Mutating a minibinder against a Paenibacillus TnsA endonuclease N-terminal domain-containing protein

The target was a TnsA endonuclease N-terminal domain-containing protein from Paenibacillus.

Target sequence: MSYDWSNLDWKEEDHLYAPKRKVNNRNSHQHPHIIGSFYSHKMERLVEYESLGERLFYYYLELDHSVVRYYVQPVEILIHNLGEESWNHTPDTLVFRENTIPFLYQVKHEPEVERNERLEQVNNICEGYAQSHGWKYLVIYPKMMSFYVLEA

Starting minibinder sequence: QMTKEDIKEIFERDLGQAERNYEEAREEYKDSKDEKEREKLKSDMEELEELRDFLIEIIRKLQ

Folding the sequences together gives this model.
């Protein structure tokens, strides 16, 4: 299947996937020297990050020739487990690439050493959400990614 | 269209920012007496060092 995003003006997507958490995030001040922003050439605006993993991932997205546009904090996904209160989860990034479907990403610092059933439930719900939109869902570890992207 | 030099300039600016963020965290670490705060600052400094190394390598590959 071929996807051509070149004629899209992105106005509706910019509204639909605008960041779902406030840019001025006082509850995230636990790491004030990590939280910040940089200018995204692809988004033509400042993009804010709350962790090193997010910052590294956004740099990889800027360097990846196939990436056309990406939205941070793009959607709220209802997490509903039987017998528990519902809550909203916001995956880290929705990425639009040439010639493929959009990818929804959750960024993590490092892989789990032991099985984490709660995290698996969240990931399963996010995967279902992505499938219902025609997207793919992935968990990624930017600190473990290679520089080979730069050789292209 | 963005050139390698344009991309390099972006990463050079970000490297400067990461170095400034590191120095700020280091200054706060020197002044802090709270052990939990000191552990958090040291973790931030380690992450910023990883970012610096990453940016230095990217910049060198774009030359």
């Amino acid at each position: 299947m071929s996807y051509d995003w070149s004629n899209l003006d992105w106005k509706e997507e910019d509204h639909l996937y605008a960041p779902k958490r406030k840019v001025n995030n006082r509850n995230s001040h636990q790491h004030p020297h990590i939280i910040g922003s940089f200018y995204s050439h692809k988004m033509e605006r400042l993009v804010e990050y709350e962790s090193l993993g997010e910052r590294l991932f956004y740099y990889y997205l800027e360097l990846d020739h196939s990436v056309v546009r990406y939205y941070v904090q793009p959607v709220e996904i209802l997490i509903h487990n039987l017998g528990e209160e519902s809550w909203n989860h916001t995956p880290d990034t929705l990425v639009f690439r040439e010639n493929t479907i959009p990818f929804l990403y959750q960024v993590k610092h490092e892989p789990e050493v032991e099985r984490n059933e709660r995290l698996e439930q969240v990931n399963n719900i996010c995967e279902g959400y992505a499938q219902s939109h025609g997207w793919k869902y992935l968990v990624i570890y930017p600190k473990m990614m290679s520089f080979y992207v730069l050789e292209a | 269209q963005m050139t390698k030099e344009d991309i390099k300039e972006i990463f050079e600016r970000d490297l400067g920012q990461a170095e400034r963020n590191y120095e700020e965290a280091r200054e706060e670490y020197k002044d802090s007496k709270d052990e939990k705060e000191r552990e958090k600052l040291k973790s931030d400094m380690e992450e910023l060092e990883e970012l610096r190394d990453f940016l230095i390598e990217i910049i060198r590959k774009l030359q």

All structures described here were predicted, and every verdict on binding was computed from their interfaces rather than measured.

The first candidate, Glu57Ile in the binder's second helix, was predicted to bind the target as effectively as the starting design. The glutamate had rested against the target's Phe147, and the isoleucine did the same. A hydrophobic side chain might seem the more natural partner for an aromatic ring, but it reached nothing new, and the mutation was not kept.

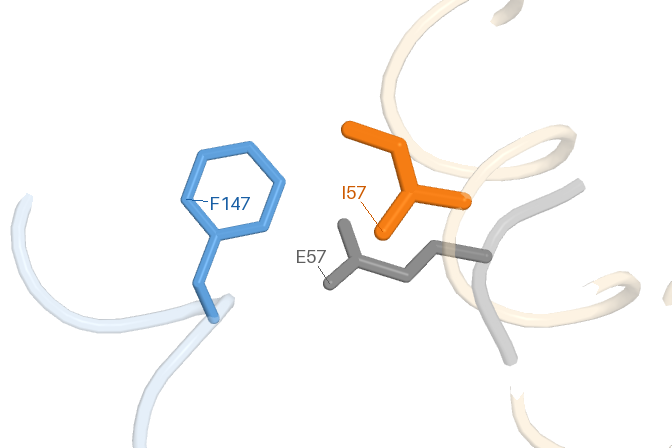
Glu57Ile beside the target's Phe147, with the old side chain in gray, the new one in orange and target residues in blue. Dashes in these pictures mark polar contacts in a single prediction; only those that persist from model to model count as bonds in the text.

Predicted binding by the Leu41Met variant resembled that of the starting design. Leu41, in the second helix, had only grazed the target's His33, whereas the longer, more flexible methionine lay against both Pro32 and His33. Meanwhile, the binder's Lys40 lost its hydrogen bond to the backbone of target Gln30. The gain and loss may have offset each other, and leucine stayed.

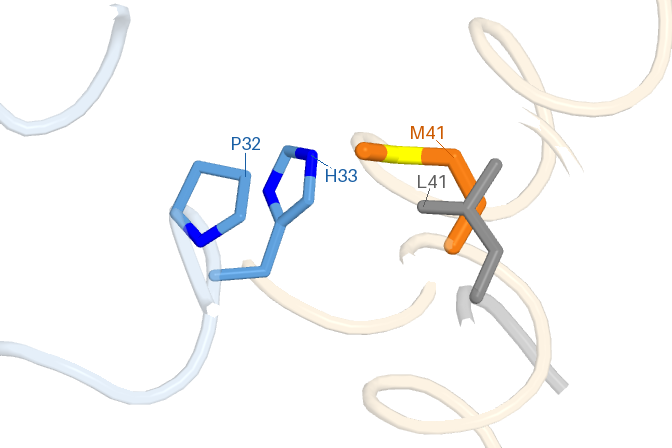
Leu41Met with the target's Pro32 and His33.

The binder bearing Leu51Arg, also in the second helix, performed like the starting design in the predictions. Leucine had touched the target's Leu52 and Arg55, while arginine touched Ile34 and Leu52 in a shifted pose. Binder residues Met2, Ile7 and Ile10 came against the target's Tyr59, but Asp14 lost its hydrogen bond and packing with that tyrosine, and Ala25 left target His33. The long, charged side chain was apparently accommodated by a rearrangement that brought no net benefit, and it was set aside.

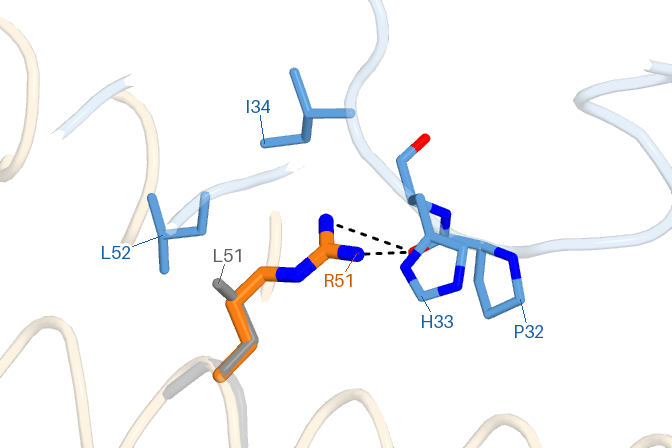
Leu51Arg with the target's Pro32, His33, Ile34 and Leu52, the old binder laid onto the new pose.

With Lys40Ile, the modelled complex seemed more tightly bound than the starting one. The lysine, in the second helix, had lain along the target's Gln30 and His31 and formed a hydrogen bond to the Gln30 backbone. Isoleucine gave up that bond but stayed against both residues. A compact nonpolar side chain may cover this loop at less cost than a flexible, charged one, which pays to be fixed in place and stripped of water. This became the best design so far.

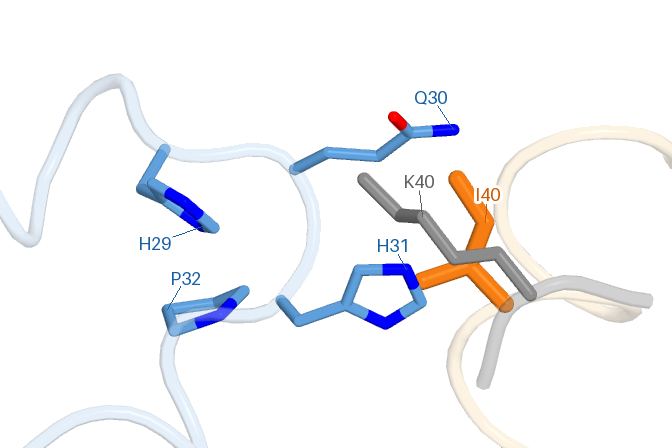
Lys40Ile alongside the target's His29, Gln30, His31 and Pro32.

In comparison to the best design so far, the binder carrying Leu51Phe showed a predicted gain in affinity. Phenylalanine preserved the leucine's contacts with the target's Leu52 and Arg55 and extended to Tyr59. Elsewhere, binder Asn21 gained packing and a backbone hydrogen bond with target His33, and binder Glu47 met target Ile34. The binder's Ile10, Phe11 and Glu50 parted from the target's His41, Leu63 and Leu52, respectively. The broad ring probably filled the space along this target helix better than leucine or arginine had. It was carried forward with Ile40.

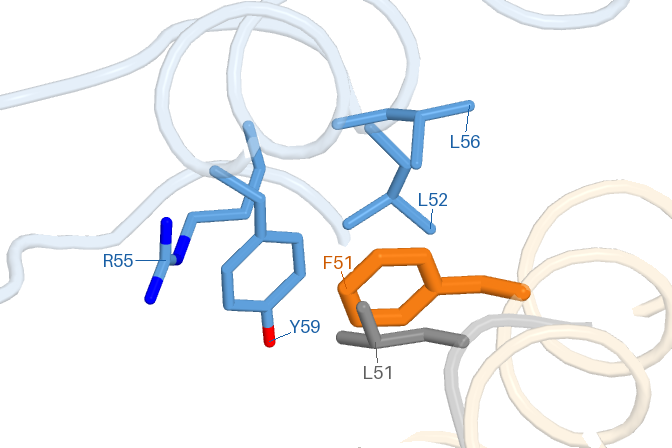
Leu51Phe among the target's Leu52, Arg55, Leu56 and Tyr59.

For the Asp6Glu variant, expected binding was on par with that of the best design so far. Position 6 lies in the binder's first helix, and neither side chain made lasting contact with the target. The mutation lengthened the side chain without altering its charge, and it was not adopted in this candidate.

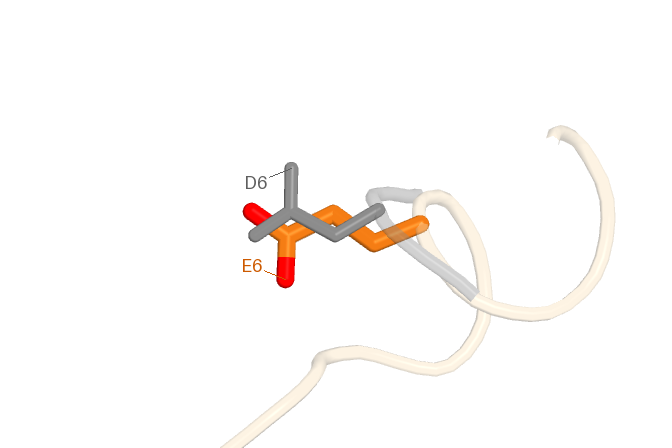
Asp6Glu, with no target residue close enough to be drawn.

As a variant of the best design so far, Ala25Ser was predicted to be a weaker binder. Both residues sat against the target's His33 from the first helix. With serine, binder Glu24 also touched His33, while binder Ile40 lost contact with target Gln30. The hydroxyl gained no hydrogen bond to the target, and serine favors a helix less than alanine does, either of which could account for the decline. Alanine was retained.

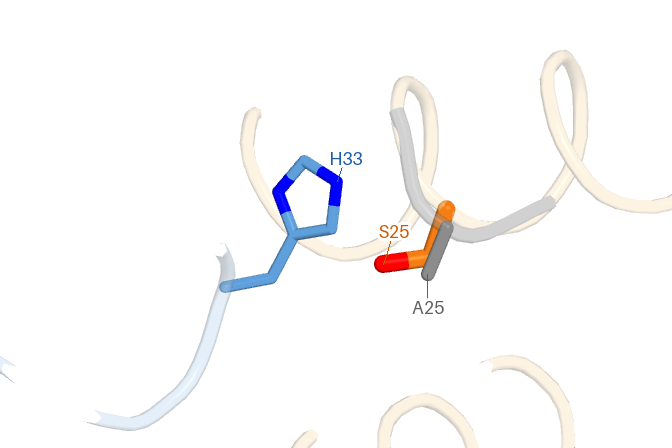
Ala25Ser next to the target's His33.

Computed binding by the Ile58Gln variant surpassed that of the best design so far. Near the end of the second helix, isoleucine had touched the target's Phe147 and Leu150, and glutamine kept only Leu150. The binder's Lys61 gained a salt bridge with target Glu151, although Asn21 stopped leaning on target His33 and Glu47 lost a hydrogen bond to the backbone of target Leu52. An unbranched side chain with a polar tip may have let this end of the helix settle more favorably, but the mixed contact changes left the cause uncertain. Gln58 joined Ile40 and Phe51.

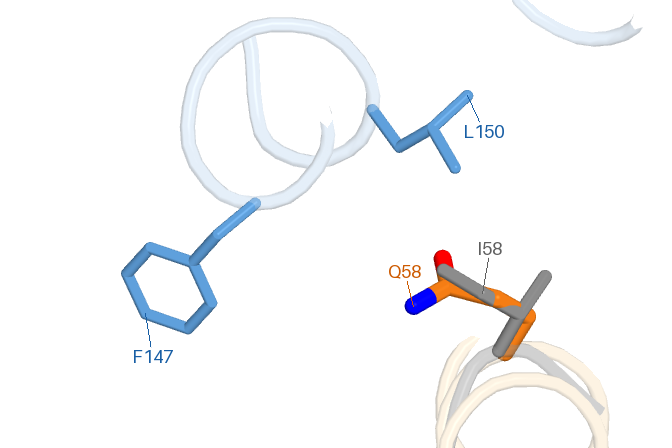
Ile58Gln with the target's Phe147 and Leu150.

The binder bearing Asp6Glu, now made on the design containing Gln58, outperformed the best design so far in the predictions. Position 6 again had no stable partner on the target, but the binder's Glu47 recovered its hydrogen bond to the backbone of target Leu52. Glutamate suits a helix better than aspartate, so an indirect effect was possible. Still, the same mutation had been neutral earlier, and no direct contact explained the difference. Glu6 was carried forward.

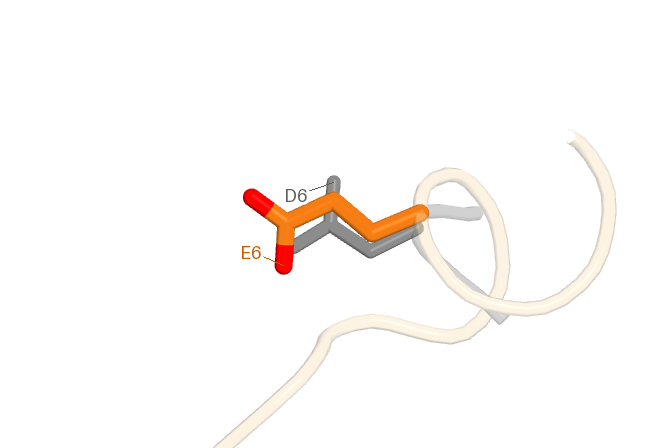
Asp6Glu in the design containing Gln58, with no target residue near enough to be drawn.

With Leu55Thr, the modelled complex seemed far more loosely bound than with the best design so far. Leu55, in the second helix, had pressed against the target's Tyr59, whereas threonine held no consistent contact with the target. The neighboring Phe54 also lost Tyr59, and Ile40 moved from target Gln30 to His31. Threonine is shorter than leucine and branches right beside the backbone, a shape that probably could not maintain the packing around the tyrosine. The mutation was dropped.

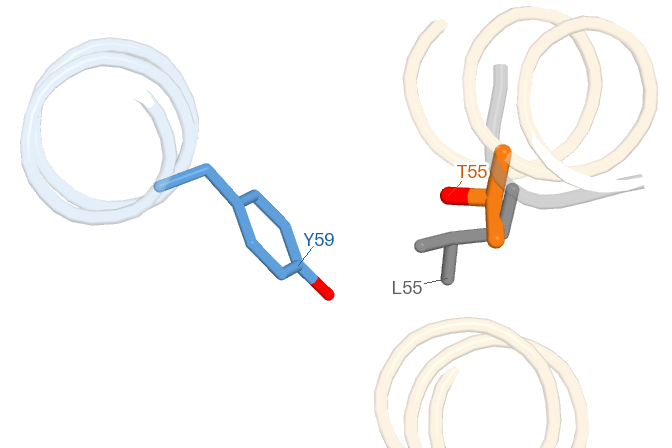
Leu55Thr with the target's Tyr59.

Compared with the best design so far, the binder carrying Gln1Asn showed essentially no change in predicted affinity. At the binder's N-terminus, glutamine had only brushed the target's His65, and asparagine sat more fully against it. A contact at a presumably mobile chain end seemed to count for little, and glutamine remained.

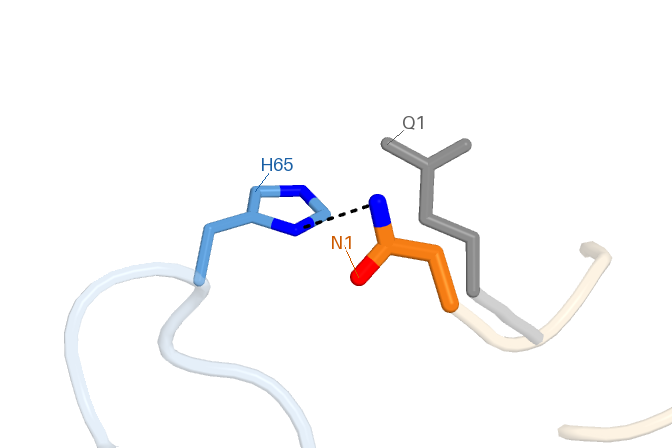
Gln1Asn beside the target's His65.

For the Leu15His variant, expected binding matched that of the best design so far. Neither residue at this first-helix position held a contact with the target, which probably explained why a more polar side chain was tolerated. It was not carried forward.

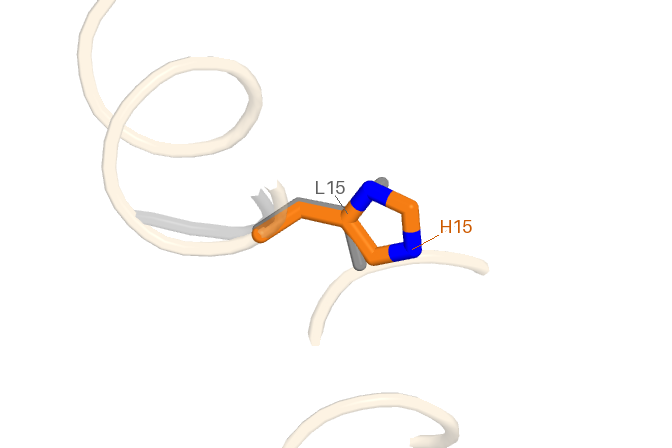
Leu15His, with no target residue within drawing range.

Leu48Lys made the best design so far a much weaker binder by prediction. From the second helix, Leu48 had nestled against the target's Ile34 and Leu52. With lysine, the binder could not be placed on the target with any confidence, so its new contacts could not be read. The likely cause was the cost of putting a charge against hydrophobic side chains that offer it no partner. Leucine was kept.

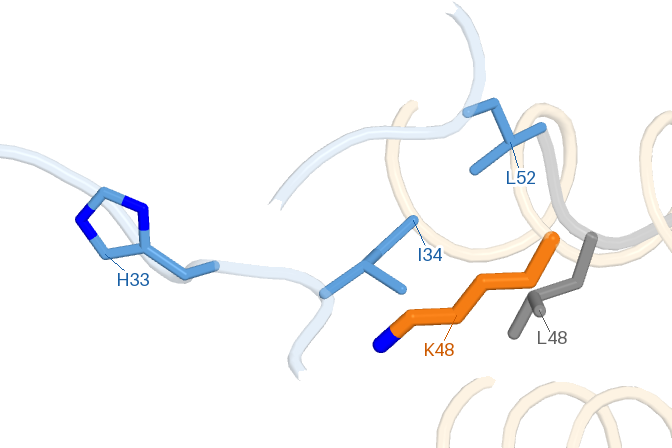
Leu48Lys with the target's His33, Ile34 and Leu52.

Predicted binding by the Glu47Ala variant trailed that of the best design so far. The glutamate, in the second helix, had lain across the target's Ile34 and Leu52 and accepted a hydrogen bond from the Leu52 backbone. Alanine could not make that bond and scarcely reached either residue, and a new contact between binder Ile40 and target His31 did not compensate. Glutamate apparently contributed through both its carbon stem and its carboxylate, and it stayed.

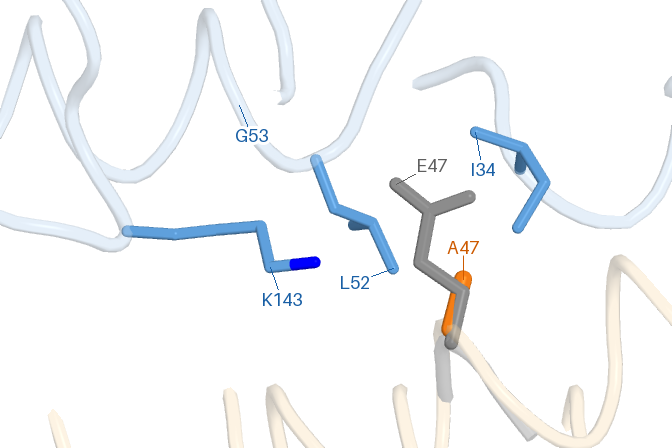
Glu47Ala with the target's Ile34, Leu52, Gly53 and Lys143.

The binder bearing Phe54Ser underperformed the best design so far by a wide margin in the predictions. This second-helix phenylalanine had spanned the target's Leu56, Tyr59 and Ser146, while serine made only glancing contact with Leu56. Farther away, binder Met2 left target His41, and Ile40 exchanged target Gln30 for His31. Replacing the ring with a small polar group probably left a gap in a largely hydrophobic part of the interface. The mutation was discarded.

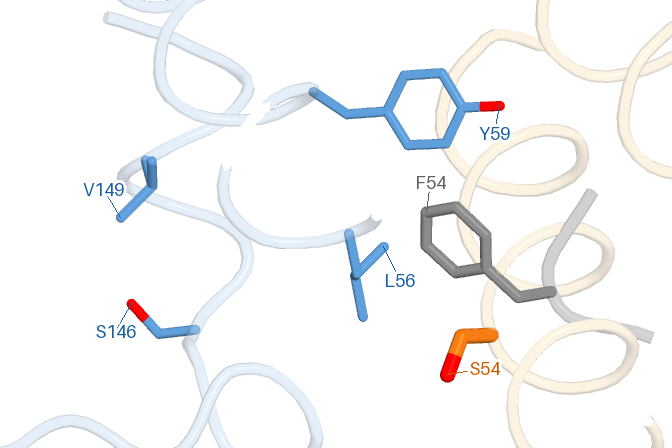
Phe54Ser amid the target's Leu56, Tyr59, Ser146 and Val149.

With Leu55Val, the modelled complex seemed much more loosely bound than with the best design so far. Valine still touched the target's Tyr59, as leucine had, and binder Asp14 gained packing there. However, Phe54 again lost Tyr59, and Ile40 lost target Gln30. Valine resembles threonine in shape but is nonpolar, so their shared outcome suggested that hydrophobicity alone was not enough. Leucine's reach, and perhaps its better fit in a helix, seemed to matter, and it was retained.

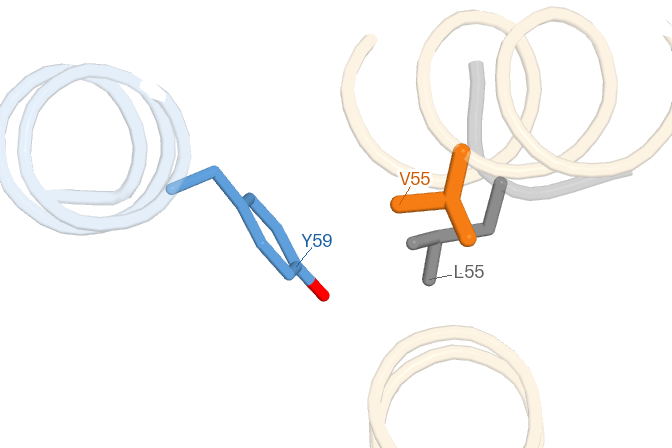
Leu55Val against the target's Tyr59.

The best design overall combined Asp6Glu, Lys40Ile, Leu51Phe and Ile58Gln. It was predicted to bind far better than the starting design, with a confidently modelled interface.

Final minibinder sequence: QMTKEEIKEIFERDLGQAERNYEEAREEYKDSKDEKEREILKSDMEELEEFRDFLIEQIRKLQ

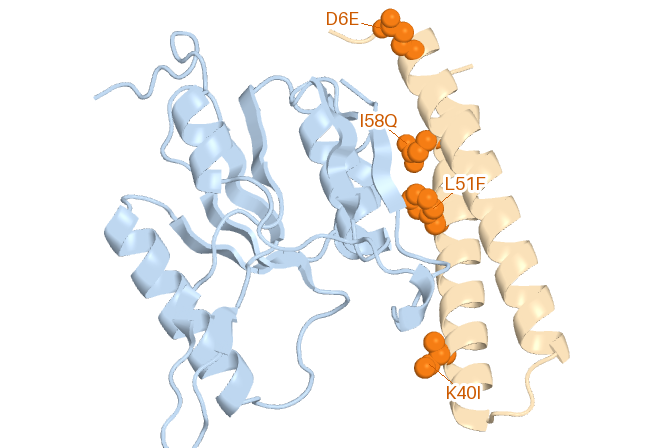
The whole final complex, with the target in pale blue, the binder in pale orange and the side chains that differ from the start as orange spheres.

For this target, the predictions favored a hydrophobic core supplied by the binder's second helix. That meant leucine at 48 against the target's Ile34 and Leu52, phenylalanine at 51 against Leu52, Arg55 and Tyr59, phenylalanine at 54 against Leu56, Tyr59 and Ser146, and leucine at 55 against Tyr59. Around this core, they favored glutamate at 47 to reach the backbone of target Leu52, isoleucine at 40 beside target Gln30, alanine at 25 against target His33, and glutamine at 58 beside target Leu150. Glutamate at 6 helped only in the later design and had no direct role at the interface.

The final model also held salt bridges from binder Asp14 to target Arg55 and from binder Glu50 to target Lys143. Hydrogen bonds ran from the binder's Asp14 to Tyr59, Asn21 and Glu28 to His33, and Asp44 to His31, though none of these binder residues was mutated to test its worth. The substitutions tried at binder positions 1, 15, 41 and 57 made little difference. The predictions weighed most heavily against a lysine's charge at 48, a small polar residue at 54 and short, beta-branched residues at 55, and less heavily against alanine at 47 and serine at 25.